The face of the target that the binder covers is a patch built from neighbouring strands, which supply acidic and aromatic side chains and a valine. Loops along its edges add polar groups, more acids, a histidine and an arginine. An aromatic side chain can lie flat against such a surface, and a positive one can pair with its acids. The target is protein phosphatase 1 regulatory subunit pprA-like, from rosids, possibly a single domain of it. The binder is a nanobody, a single antibody domain that reaches its target mainly through three loops, CDR1, CDR2 and CDR3. The structures and outcomes below all come from a prediction model; no assay has measured any of them.

Target sequence: MQGCVALEELYLSHNGITKMEGLSSLVNLRVLDVSSNKLTSVDDIANLTQLEDLWLNDNQIQSLEGFAEAVAGSREKLTTIYLENNPCAKLPNYTAILREIFPNVQQVDSSVFS

Starting nanobody: DVQLVESGGGLVQPGGSLRLSCAASESISGIRNMAWYRQGPGEQRELVAVISSIGYAYYADSVKGRFTISRDNAKNMVYLLMSNLRPEDTAVYYCNRRAREPWGQGTQVTVSS

Here is the predicted structure of the unmutated complex.
Amino acid sequence: MQGCVALEELYLSHNGITKMEGLSSLVNLRVLDVSSNKLTSVDDIANLTQLEDLWLNDNQIQSLEGFAEAVAGSREKLTTIYLENNPCAKLPNYTAILREIFPNVQQVDSSVFS
Amino acid sequence: DVQLVESGGGLVQPGGSLRLSCAASESISGIRNMAWYRQGPGEQRELVAVISSIGYAYYADSVKGRFTISRDNAKNMVYLLMSNLRPEDTAVYYCNRRAREPWGQGTQVTVSS
């Protein structure tokens, strides 16, 4: 497991995953794809400071409460997030909340910011 | 600097199909994501589809089930197969690796009867 520290991209889409674990040692990750799983929360990635692309779409994440803390390490570098098709994507001001969490984000789902 | 050249646009009737091509100036096998964006008259640019280095794709809701993105790393090509086209799909389509400068000239798709 710890021998994967050099890994920069991890693709775990369509795997029936219910809980994010085993990710905290992957400090060089720039792309993490956990889309199309059964996640209800975002865990184990708060210390990842190199993330640029985060794919969380098509899961069961209910709210954005605690989300800023869950992704705190990637606040500065994240440019692209996919979180559509989760219950949390129905929240009022959903996109604005994500832009506050990630001030340098260039894209949320299909919305592009110049 | 990867330069991307879009082609394959044209005038089509509603319900028609087009295949857009994006030729890259250098290898795309090391590029994580390749994407198609579009900008309609008087509109902001939006993502149409993105495909990861290992072939997983995400589509905007407005095109799901009608458009297919693909990439051919050996040929340094990215494609967008557009089916069942609607007037709302009228736009300049751009290929890019992310939603920022530089943008190419794009390729015009016009869906009109």
């Amino acid at each position: 497991m710890q021998g994967c520290v050099a890994l920069e991209e991890l693709y775990l889409s369509h795997n029936g995953i219910t809980k994010m674990e085993g990710l905290s040692s992957l400090v060089n990750l720039r792309v993490l794809d956990v889309s199309s799983n059964k996640l209800t929360s975002v865990d184990d990635i708060a210390n990842l400071t190199q993330l640029e692309d985060l794919w969380l779409n098509d899961n069961q994440i209910q709210s954005l409460e605690g989300f800023a803390e869950a992704v705190a390490g990637s606040r500065e570098k994240l440019t692209t997030i996919y979180l559509e098709n989760n219950p949390c994507a129905k929240l009022p001001n959903y996109t604005a909340i994500l832009r506050e969490i990630f001030p340098n984000v260039q894209q949320v789902d299909s919305s592009v910011f110049s | 600097d990867v330069q991307l050249v879009e082609s394959g646009g044209g005038l089509v009737q509603p319900g028609g199909s087009l295949r857009l091509s994006c030729a890259a100036s250098e290898s795309i096998s090391g590029i994580r994501n390749m994407a198609w964006y579009r900008q309609g008259p008087g509109e902001q640019r939006e993502l149409v589809a993105v495909i990861s280095s290992i072939g997983y794709a995400y589509y905007a809701d407005s095109v799901k089930g009608r458009f297919t993105i693909s990439r051919d790393n050996a040929k340094n090509m990215v494609y967008l197969l557009m089916s069942n086209l609607r007037p709302e799909d009228t736009a300049v389509y751009y290929c890019n690796r992310r939603a920022r400068e530089p943008w190419g000239q794009g390729t015009q798709v016009t869906v009109s009867s």

Residues are numbered sequentially along each chain, not by an antibody scheme. In the starting model, the binder's CDR1 placed Arg32 against the target's Glu9 and hydrogen-bonded Asn33 to Asp53. In CDR2, Val50 lay against Trp55 and Tyr82, Tyr56 against Ser13 and His14, and Tyr58 against Asn57 and Tyr82, with a hydrogen bond to Glu84. From the framework, Tyr37 and Leu47 reached Gln107, Ser110 and Val112, and Ala99 of CDR3 also touched Val112. This was the first baseline.

Trial 1 made one mutation in CDR2, tyrosine 58 to lysine. It ranked lower than the baseline, which was kept. Tyr58 had rested on the target's Asn57 and Tyr82 while hydrogen-bonding to Glu84. Lys58 was not placed reliably, so its contacts are unknown. Lysine's positive charge might seem suited to Glu84, but it has no aromatic ring to lay against Tyr82, which probably mattered more.

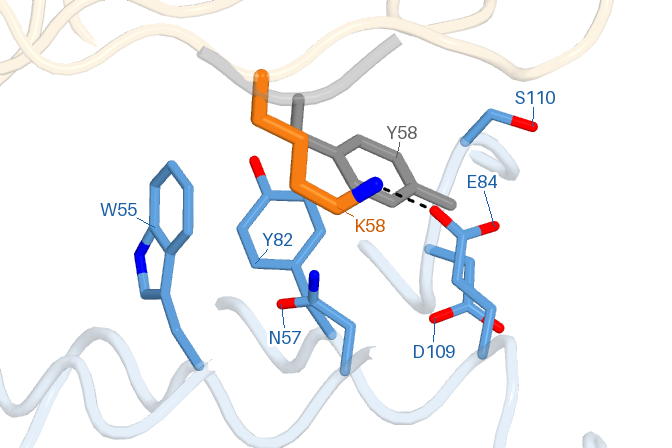
Tyrosine 58 to lysine, with the old side chain in gray, the new one in orange and target residues including Asn57, Tyr82 and Glu84 in blue. Here and below, any dashes link polar atoms that lie close in one sampled model; the text goes by what most predictions agree on, which may be fewer bonds.

Trial 2 combined isoleucine 31 to glycine in CDR1 with serine 52 to proline in CDR2. The pair ranked higher and became the new baseline. Neither original residue had held a lasting contact. Gly31 now grazed the target's Glu9, while Pro52 lay against Tyr11 and Trp55. Elsewhere, Asn33 gained a hydrogen bond to Tyr11 and Leu47 a contact with Tyr82, though Arg32 lost its contact with Glu9. Proline's nonpolar ring suits two aromatic neighbours, a likely part of the gain, but the two mutations were not separated.

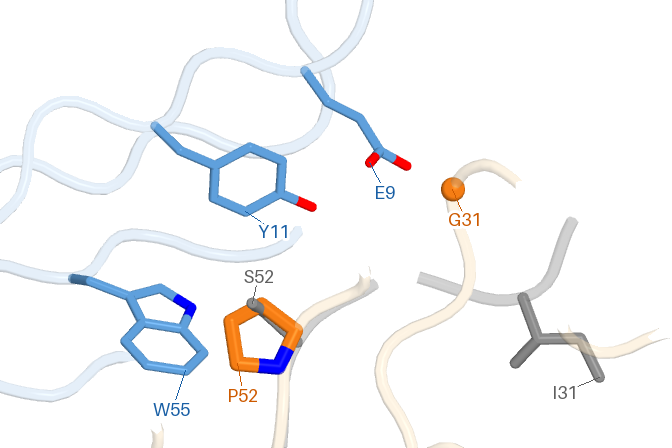
Serine 52 to proline and isoleucine 31 to glycine, with the target's Glu9, Tyr11 and Trp55.

Trial 3 changed two CDR2 residues, tyrosine 56 to isoleucine and tyrosine 58 to arginine. The modelled interaction became far weaker, and the baseline stood. Ile56 still touched the target's His14, as Tyr56 had. Arg58 formed a salt bridge with Glu84 and kept contact with Trp55, but Tyr58's contacts with Asn57 and Tyr82 were gone. Val50 also lost Tyr82. The new charge pairing apparently did not make up for two missing aromatic rings, though the trial cannot divide the loss between them.

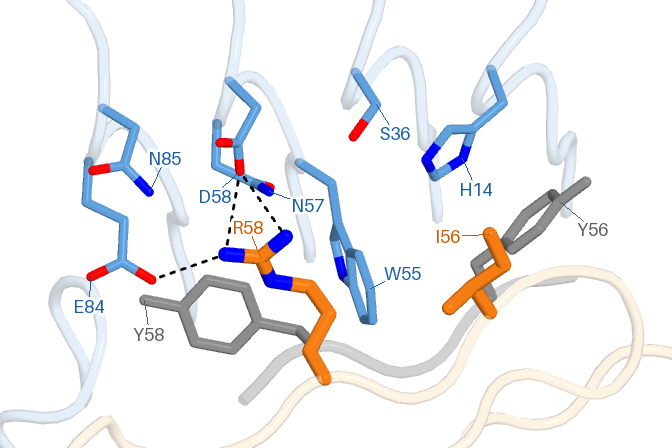
Tyrosine 58 to arginine and tyrosine 56 to isoleucine, with target residues including His14, Trp55, Asn57 and Glu84.

Trial 4 took two neighbours in CDR1, glycine 31 to arginine and asparagine 33 to aspartate. Their combination ranked far lower and was not carried forward. Arg31 touched the target's Glu9 only lightly, as Gly31 had. Asp33 kept the hydrogen bond to Tyr11, but where Asn33 had also bonded to Asp53, two negative charges now sat close together. That repulsion is a plausible contributor. Val50 again lost its contact with Tyr82.

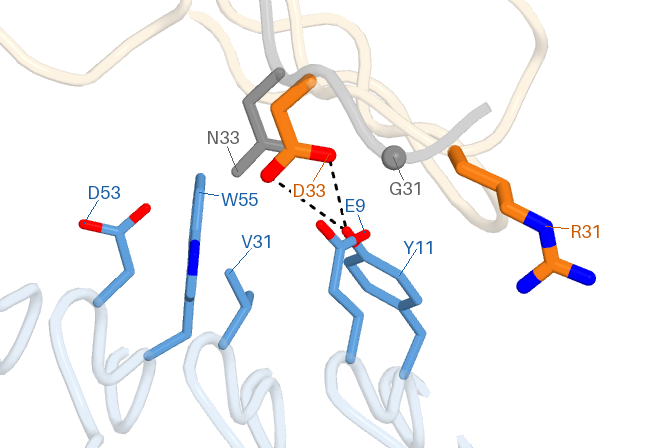
Asparagine 33 to aspartate and glycine 31 to arginine, with target residues including Glu9, Tyr11 and Asp53.

Trial 5 paired tyrosine 58 to serine in CDR2 with alanine 99 to proline in CDR3. It ranked far below the baseline, which remained in place. Ser58 only brushed the target's Trp55 and Asn57, and the contacts with Tyr82 and Glu84 disappeared. Pro99, by contrast, kept Ala99's contact with Val112 and added Gln106. Serine is too small to fill a tyrosine's place, so position 58 is the likelier source of the loss, without proof.

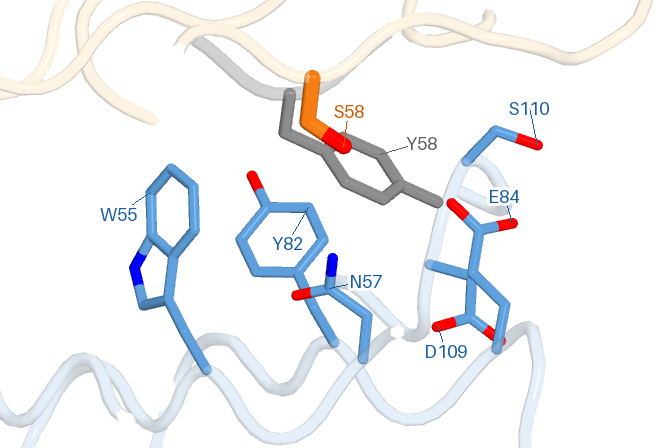
Tyrosine 58 to serine, with target residues including Trp55, Asn57, Tyr82 and Glu84.

Trial 6 joined asparagine 33 to methionine in CDR1 with tyrosine 58 to isoleucine in CDR2. The modelled interaction weakened greatly, leaving the baseline unchanged. Asn33 had hydrogen-bonded to the target's Tyr11 and Asp53, and Tyr58 to Glu84. Neither replacement was placed with confidence. Both new side chains are nonpolar and could not replace those side-chain hydrogen bonds, but the share owed to each is unresolved.

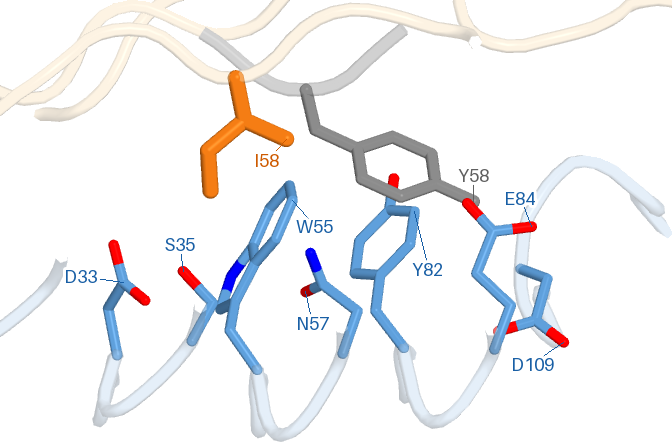
Tyrosine 58 to isoleucine, with target residues including Trp55, Asn57, Tyr82 and Glu84.

Trial 7 tested a single CDR2 mutation, tyrosine 56 to glutamine. It was ranked far lower, and the baseline was retained. Tyr56 had lain against the target's His14, while the model gave Gln56 no dependable position. Glutamine is polar but has no ring, and an aromatic side chain is probably the better partner for histidine here.

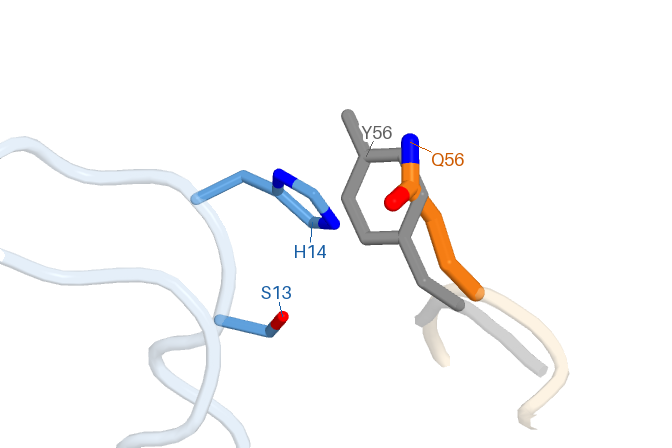
Tyrosine 56 to glutamine, with the target's Ser13 and His14.

Trial 8 changed valine 50 to tryptophan, also in CDR2. The result was a far weaker modelled interaction, so valine stayed. Val50 had nestled against the target's Trp55 and Tyr82. Those aromatic neighbours might seem to invite another ring, but Trp50 had no trustworthy placement. Tryptophan is much larger than valine, and there may simply be too little room.

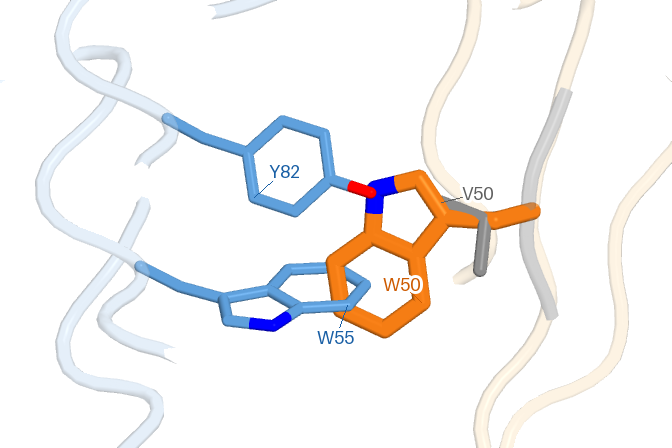
Valine 50 to tryptophan, laid onto the earlier design's pose, with the target's Trp55 and Tyr82.

Trial 9 combined glycine 31 to isoleucine in CDR1 with arginine 98 to glutamine in CDR3. It ranked about level with the baseline, which was kept. Ile31 made no lasting contact. Arg98 had formed salt bridges with the target's Glu52 and Asp53, despite lying near the like-charged Arg30. Gln98 instead hydrogen-bonded to Asp53 and Tyr82 and rested on Thr80 and Tyr82. Arg32 and Tyr37 gained contacts, while Asn33, Pro52 and Ala99 each lost one. New polar contacts may have offset the lost charge pairing.

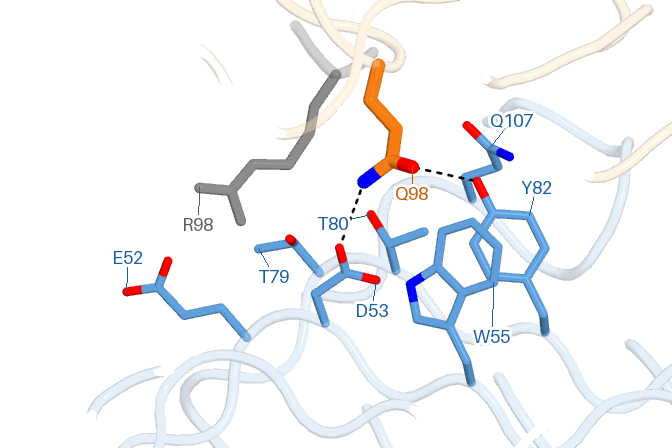
Arginine 98 to glutamine, with target residues including Glu52, Asp53, Thr80 and Tyr82.

Trial 10 made two CDR2 mutations, tyrosine 56 to proline and tyrosine 58 to leucine. The double mutant ranked far lower and was dropped. The tyrosines had covered the target's His14, Trp55, Asn57 and Tyr82, with a hydrogen bond to Glu84. Neither new residue was confidently placed. Proline and leucine are nonpolar but not aromatic, and leucine cannot supply the lost hydrogen bond; which change did more harm is unknown.

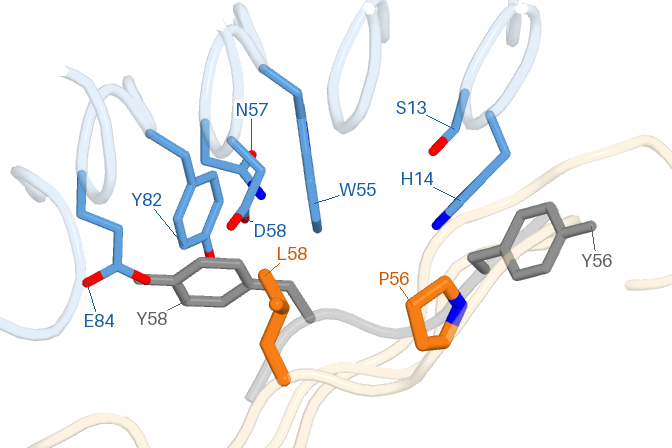
Tyrosine 58 to leucine and tyrosine 56 to proline, with target residues including His14, Trp55, Tyr82 and Glu84.

Trial 11 placed tyrosine 58 to aspartate in CDR2 alongside arginine 100 to asparagine in CDR3. The modelled interaction was much weaker, and the baseline continued. Tyr58 had bonded to the target's Glu84, whereas Arg100 had merely skimmed Gln106. Neither replacement had a reliable position. Placing aspartate's negative charge near Glu84 would be unfavourable, a reasonable but unisolated explanation.

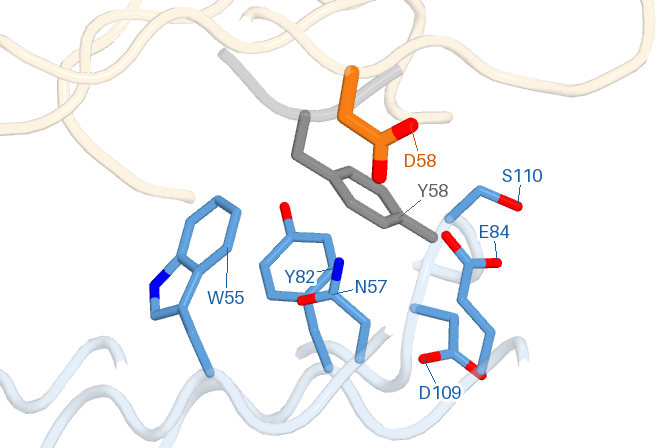
Tyrosine 58 to aspartate, with target residues including Trp55, Asn57, Tyr82 and Glu84.

Trial 12 tested tyrosine 56 to isoleucine in CDR2 by itself. It ranked far lower, and Tyr56 was kept. Ile56 still touched the target's His14, so the list of contacts does not account for the size of the drop. Loss of the aromatic ring is a possible reason. The result also shows that this mutation alone could bring a large loss, without Trial 3's arginine.

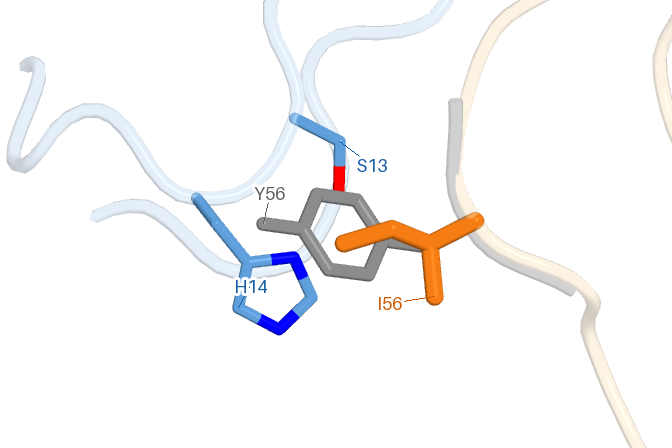
Tyrosine 56 to isoleucine, with the target's Ser13 and His14.

Trial 13 changed serine 53 to alanine and tyrosine 56 to aspartate, both in CDR2. The pair ranked far below the baseline and went no further. Ser53 had lightly met the target's Glu9 and Tyr11; Ala53 met only Tyr11. Asp56 exchanged Tyr56's broad contact with His14 for a hydrogen bond, and Tyr58 lost Asn57. One polar bond probably did not replace the ring's contact surface, though the mutations were not tested apart.

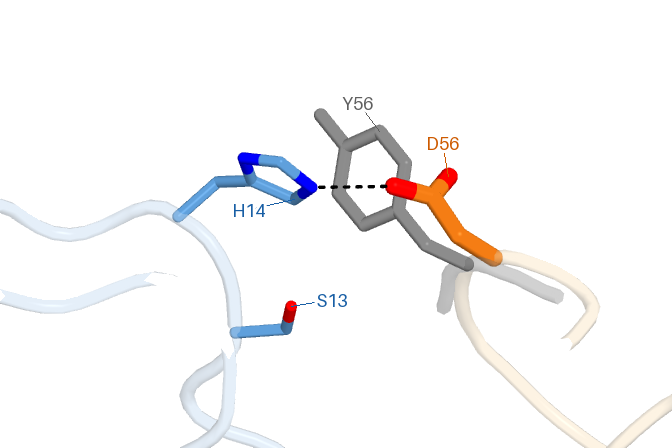
Tyrosine 56 to aspartate, with the target's Ser13 and His14.

Trial 14 made one CDR1 mutation, asparagine 33 to phenylalanine. It ranked higher and became the baseline. Asn33's hydrogen bonds to the target's Tyr11 and Asp53 gave way to broad contact with Tyr11, Val31, Asp53 and Trp55, plus a hydrogen bond from Phe33's backbone to Tyr11. Arg97 and Arg100 gained salt bridges with Glu9 and Glu52, while Tyr58 lost Trp55. A large aromatic side chain seems well matched to this partly aromatic surface.

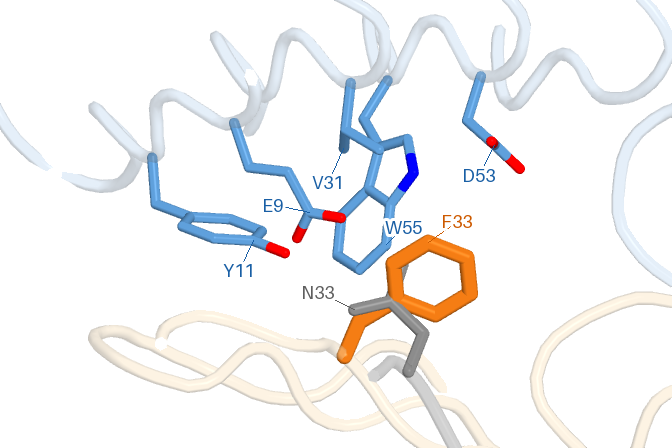
Asparagine 33 to phenylalanine, with the target's Glu9, Tyr11, Val31, Asp53 and Trp55.

Trial 15 paired arginine 32 to tyrosine in CDR1 with serine 53 to asparagine in CDR2. The modelled interaction got weaker, so the baseline held. Arg32 and Ser53 had made only slight contacts with the target, around Glu9 and Tyr11, and their replacements made none that lasted. Tyr58 regained Trp55, but the salt bridges from Arg97 to Glu9 and Arg100 to Glu52 vanished. Losing those charge pairs may explain the lower rank; neither mutation can be blamed alone.

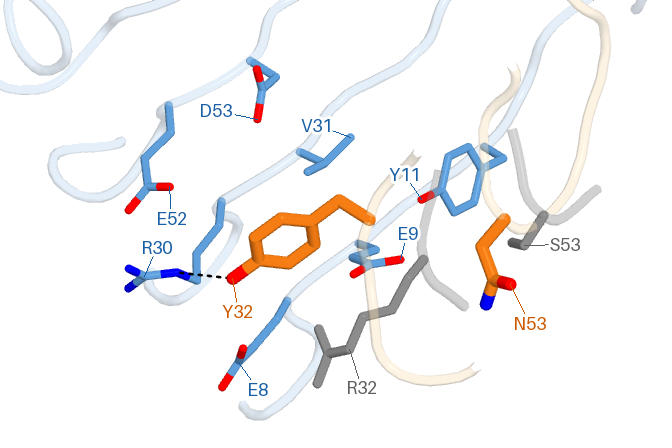
Arginine 32 to tyrosine and serine 53 to asparagine, with target residues including Glu9, Tyr11 and Glu52.

Trial 16 tested arginine 98 to histidine in CDR3. It ranked far lower, and arginine was retained. Arg98 had made salt bridges with the target's Glu52 and Asp53; His98 kept only a hydrogen bond to Asp53. Arg97 also lost its salt bridge with Glu9, and Pro52 its contact with Trp55. Histidine is shorter and usually carries little positive charge, making it a poorer partner for two acids.

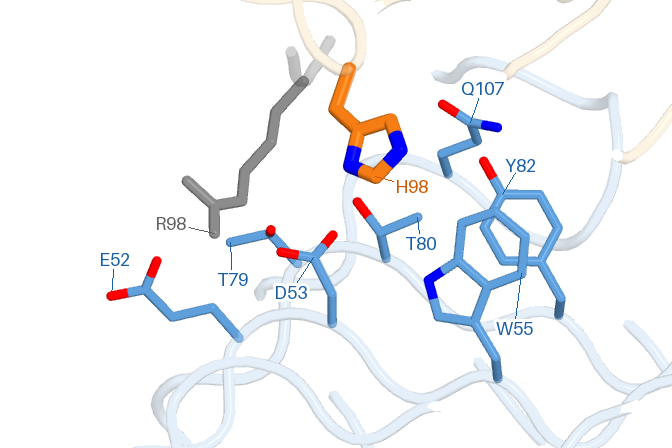
Arginine 98 to histidine, with target residues including Glu52, Asp53 and Tyr82.

Trial 17 combined glycine 30 to serine in CDR1 with glutamate 101 to glycine in CDR3. The pair ranked higher and was carried forward as the baseline. None of the four residues, old or new, had a lasting contact with the target. The one recorded gain was a hydrogen bond from neighbouring Arg100 to Gln106. The contacts do not really explain the improvement, and the mutations' separate effects are unknown.

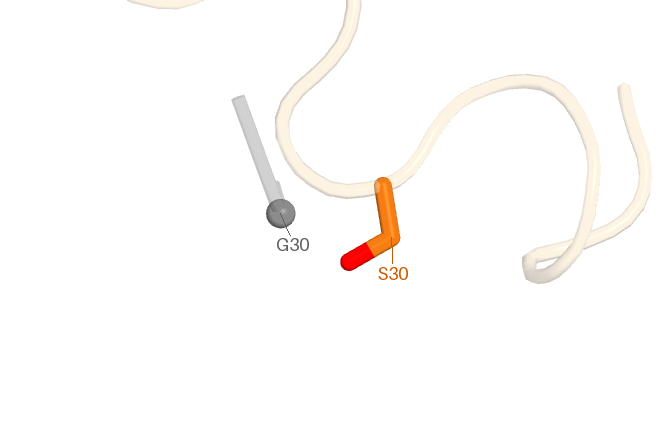
Glycine 30 to serine, with no target residue close enough to be drawn.

Trial 18 changed arginine 97 to lysine in CDR3. The outcome was a far weaker modelled interaction, and the baseline kept its arginine. Arg97 had held a salt bridge with the target's Glu9; Lys97 found no stable partner. Phe33, Tyr37 and Arg98 each lost a contact too, while Tyr58 gained Trp55. Since lysine is also positive, charge alone was evidently not enough; arginine's larger charged group may suit the site better.

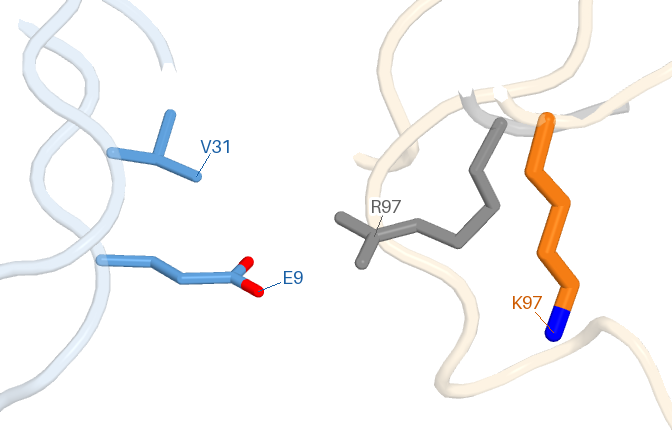
Arginine 97 to lysine, with the target's Glu9 and Val31.

Trial 19 changed two CDR1 neighbours, arginine 32 to asparagine and phenylalanine 33 to tryptophan. They ranked far lower together, and the baseline was unchanged. Asn32 only grazed the target's Glu9. Trp33 touched Asp53 and Trp55 and hydrogen-bonded to Asp53, but lost Val31 and the backbone bond to Tyr11. Arg97's salt bridge with Glu9 also disappeared. Tryptophan's extra bulk may fit less well than phenylalanine, but losing Arg32's charge could have contributed.

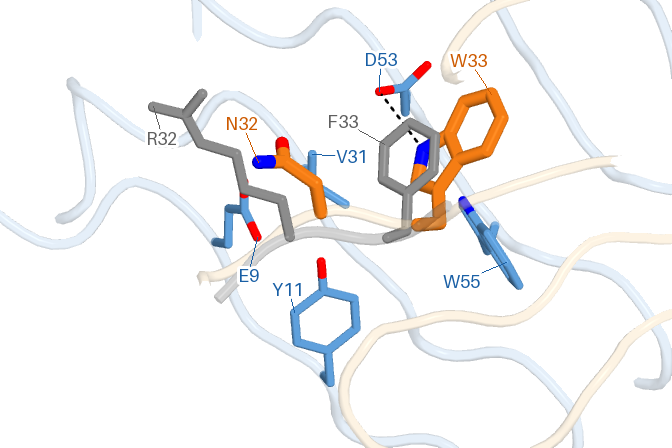
Phenylalanine 33 to tryptophan and arginine 32 to asparagine, with target residues including Glu9, Tyr11, Asp53 and Trp55.

The best design overall was therefore the baseline from Trial 17, carrying Ser30, Gly31, Phe33, Pro52 and Gly101. It ranked far higher than the starting nanobody, and its interface was modelled with confidence.

Final nanobody: DVQLVESGGGLVQPGGSLRLSCAASESISSGRFMAWYRQGPGEQRELVAVIPSIGYAYYADSVKGRFTISRDNAKNMVYLLMSNLRPEDTAVYYCNRRARGPWGQGTQVTVSS

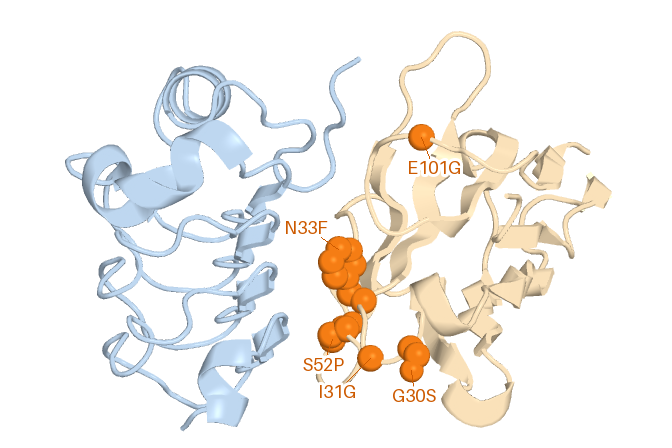
The whole final complex, with the target in pale blue, the binder in pale orange and the side chains that differ from the start as orange spheres.

For this target, the predictions favor aromatic side chains at three binder positions. Tyrosine at 56 sits against His14, and both mutations tested there alone, to glutamine and isoleucine, ranked far lower. Tyrosine at 58 combines contact with Asn57 and Tyr82 with a hydrogen bond to Glu84. Every replacement there ranked lower, though only lysine was tested alone. Phenylalanine at 33 covers Val31, Asp53 and Trp55; tryptophan did poorly, but alongside a change at Arg32. Between these aromatics, position 50 favors the compact valine over tryptophan.

The acidic patch favors arginine at 97, facing Glu9, and at 98, facing Glu52 and Asp53. Lysine at 97 and histidine at 98 each brought a large predicted loss. Glutamine at 98 roughly held level, but only in combination with another mutation. Keeping Arg32 near Glu9 also looks prudent, although both its replacements came with other changes. Proline at 52 fits beside Tyr11 and Trp55, but its benefit was never separated from that of glycine at 31, and the helpful pair at 30 and 101 remains unexplained. The designs to avoid are those that strip the ring from 56 or 58, crowd position 50, or trade the arginines at 97 and 98 for lysine and histidine respectively. Added negative charge near Asp53 or Glu84 is also a poor prospect, though it was tried only in combinations.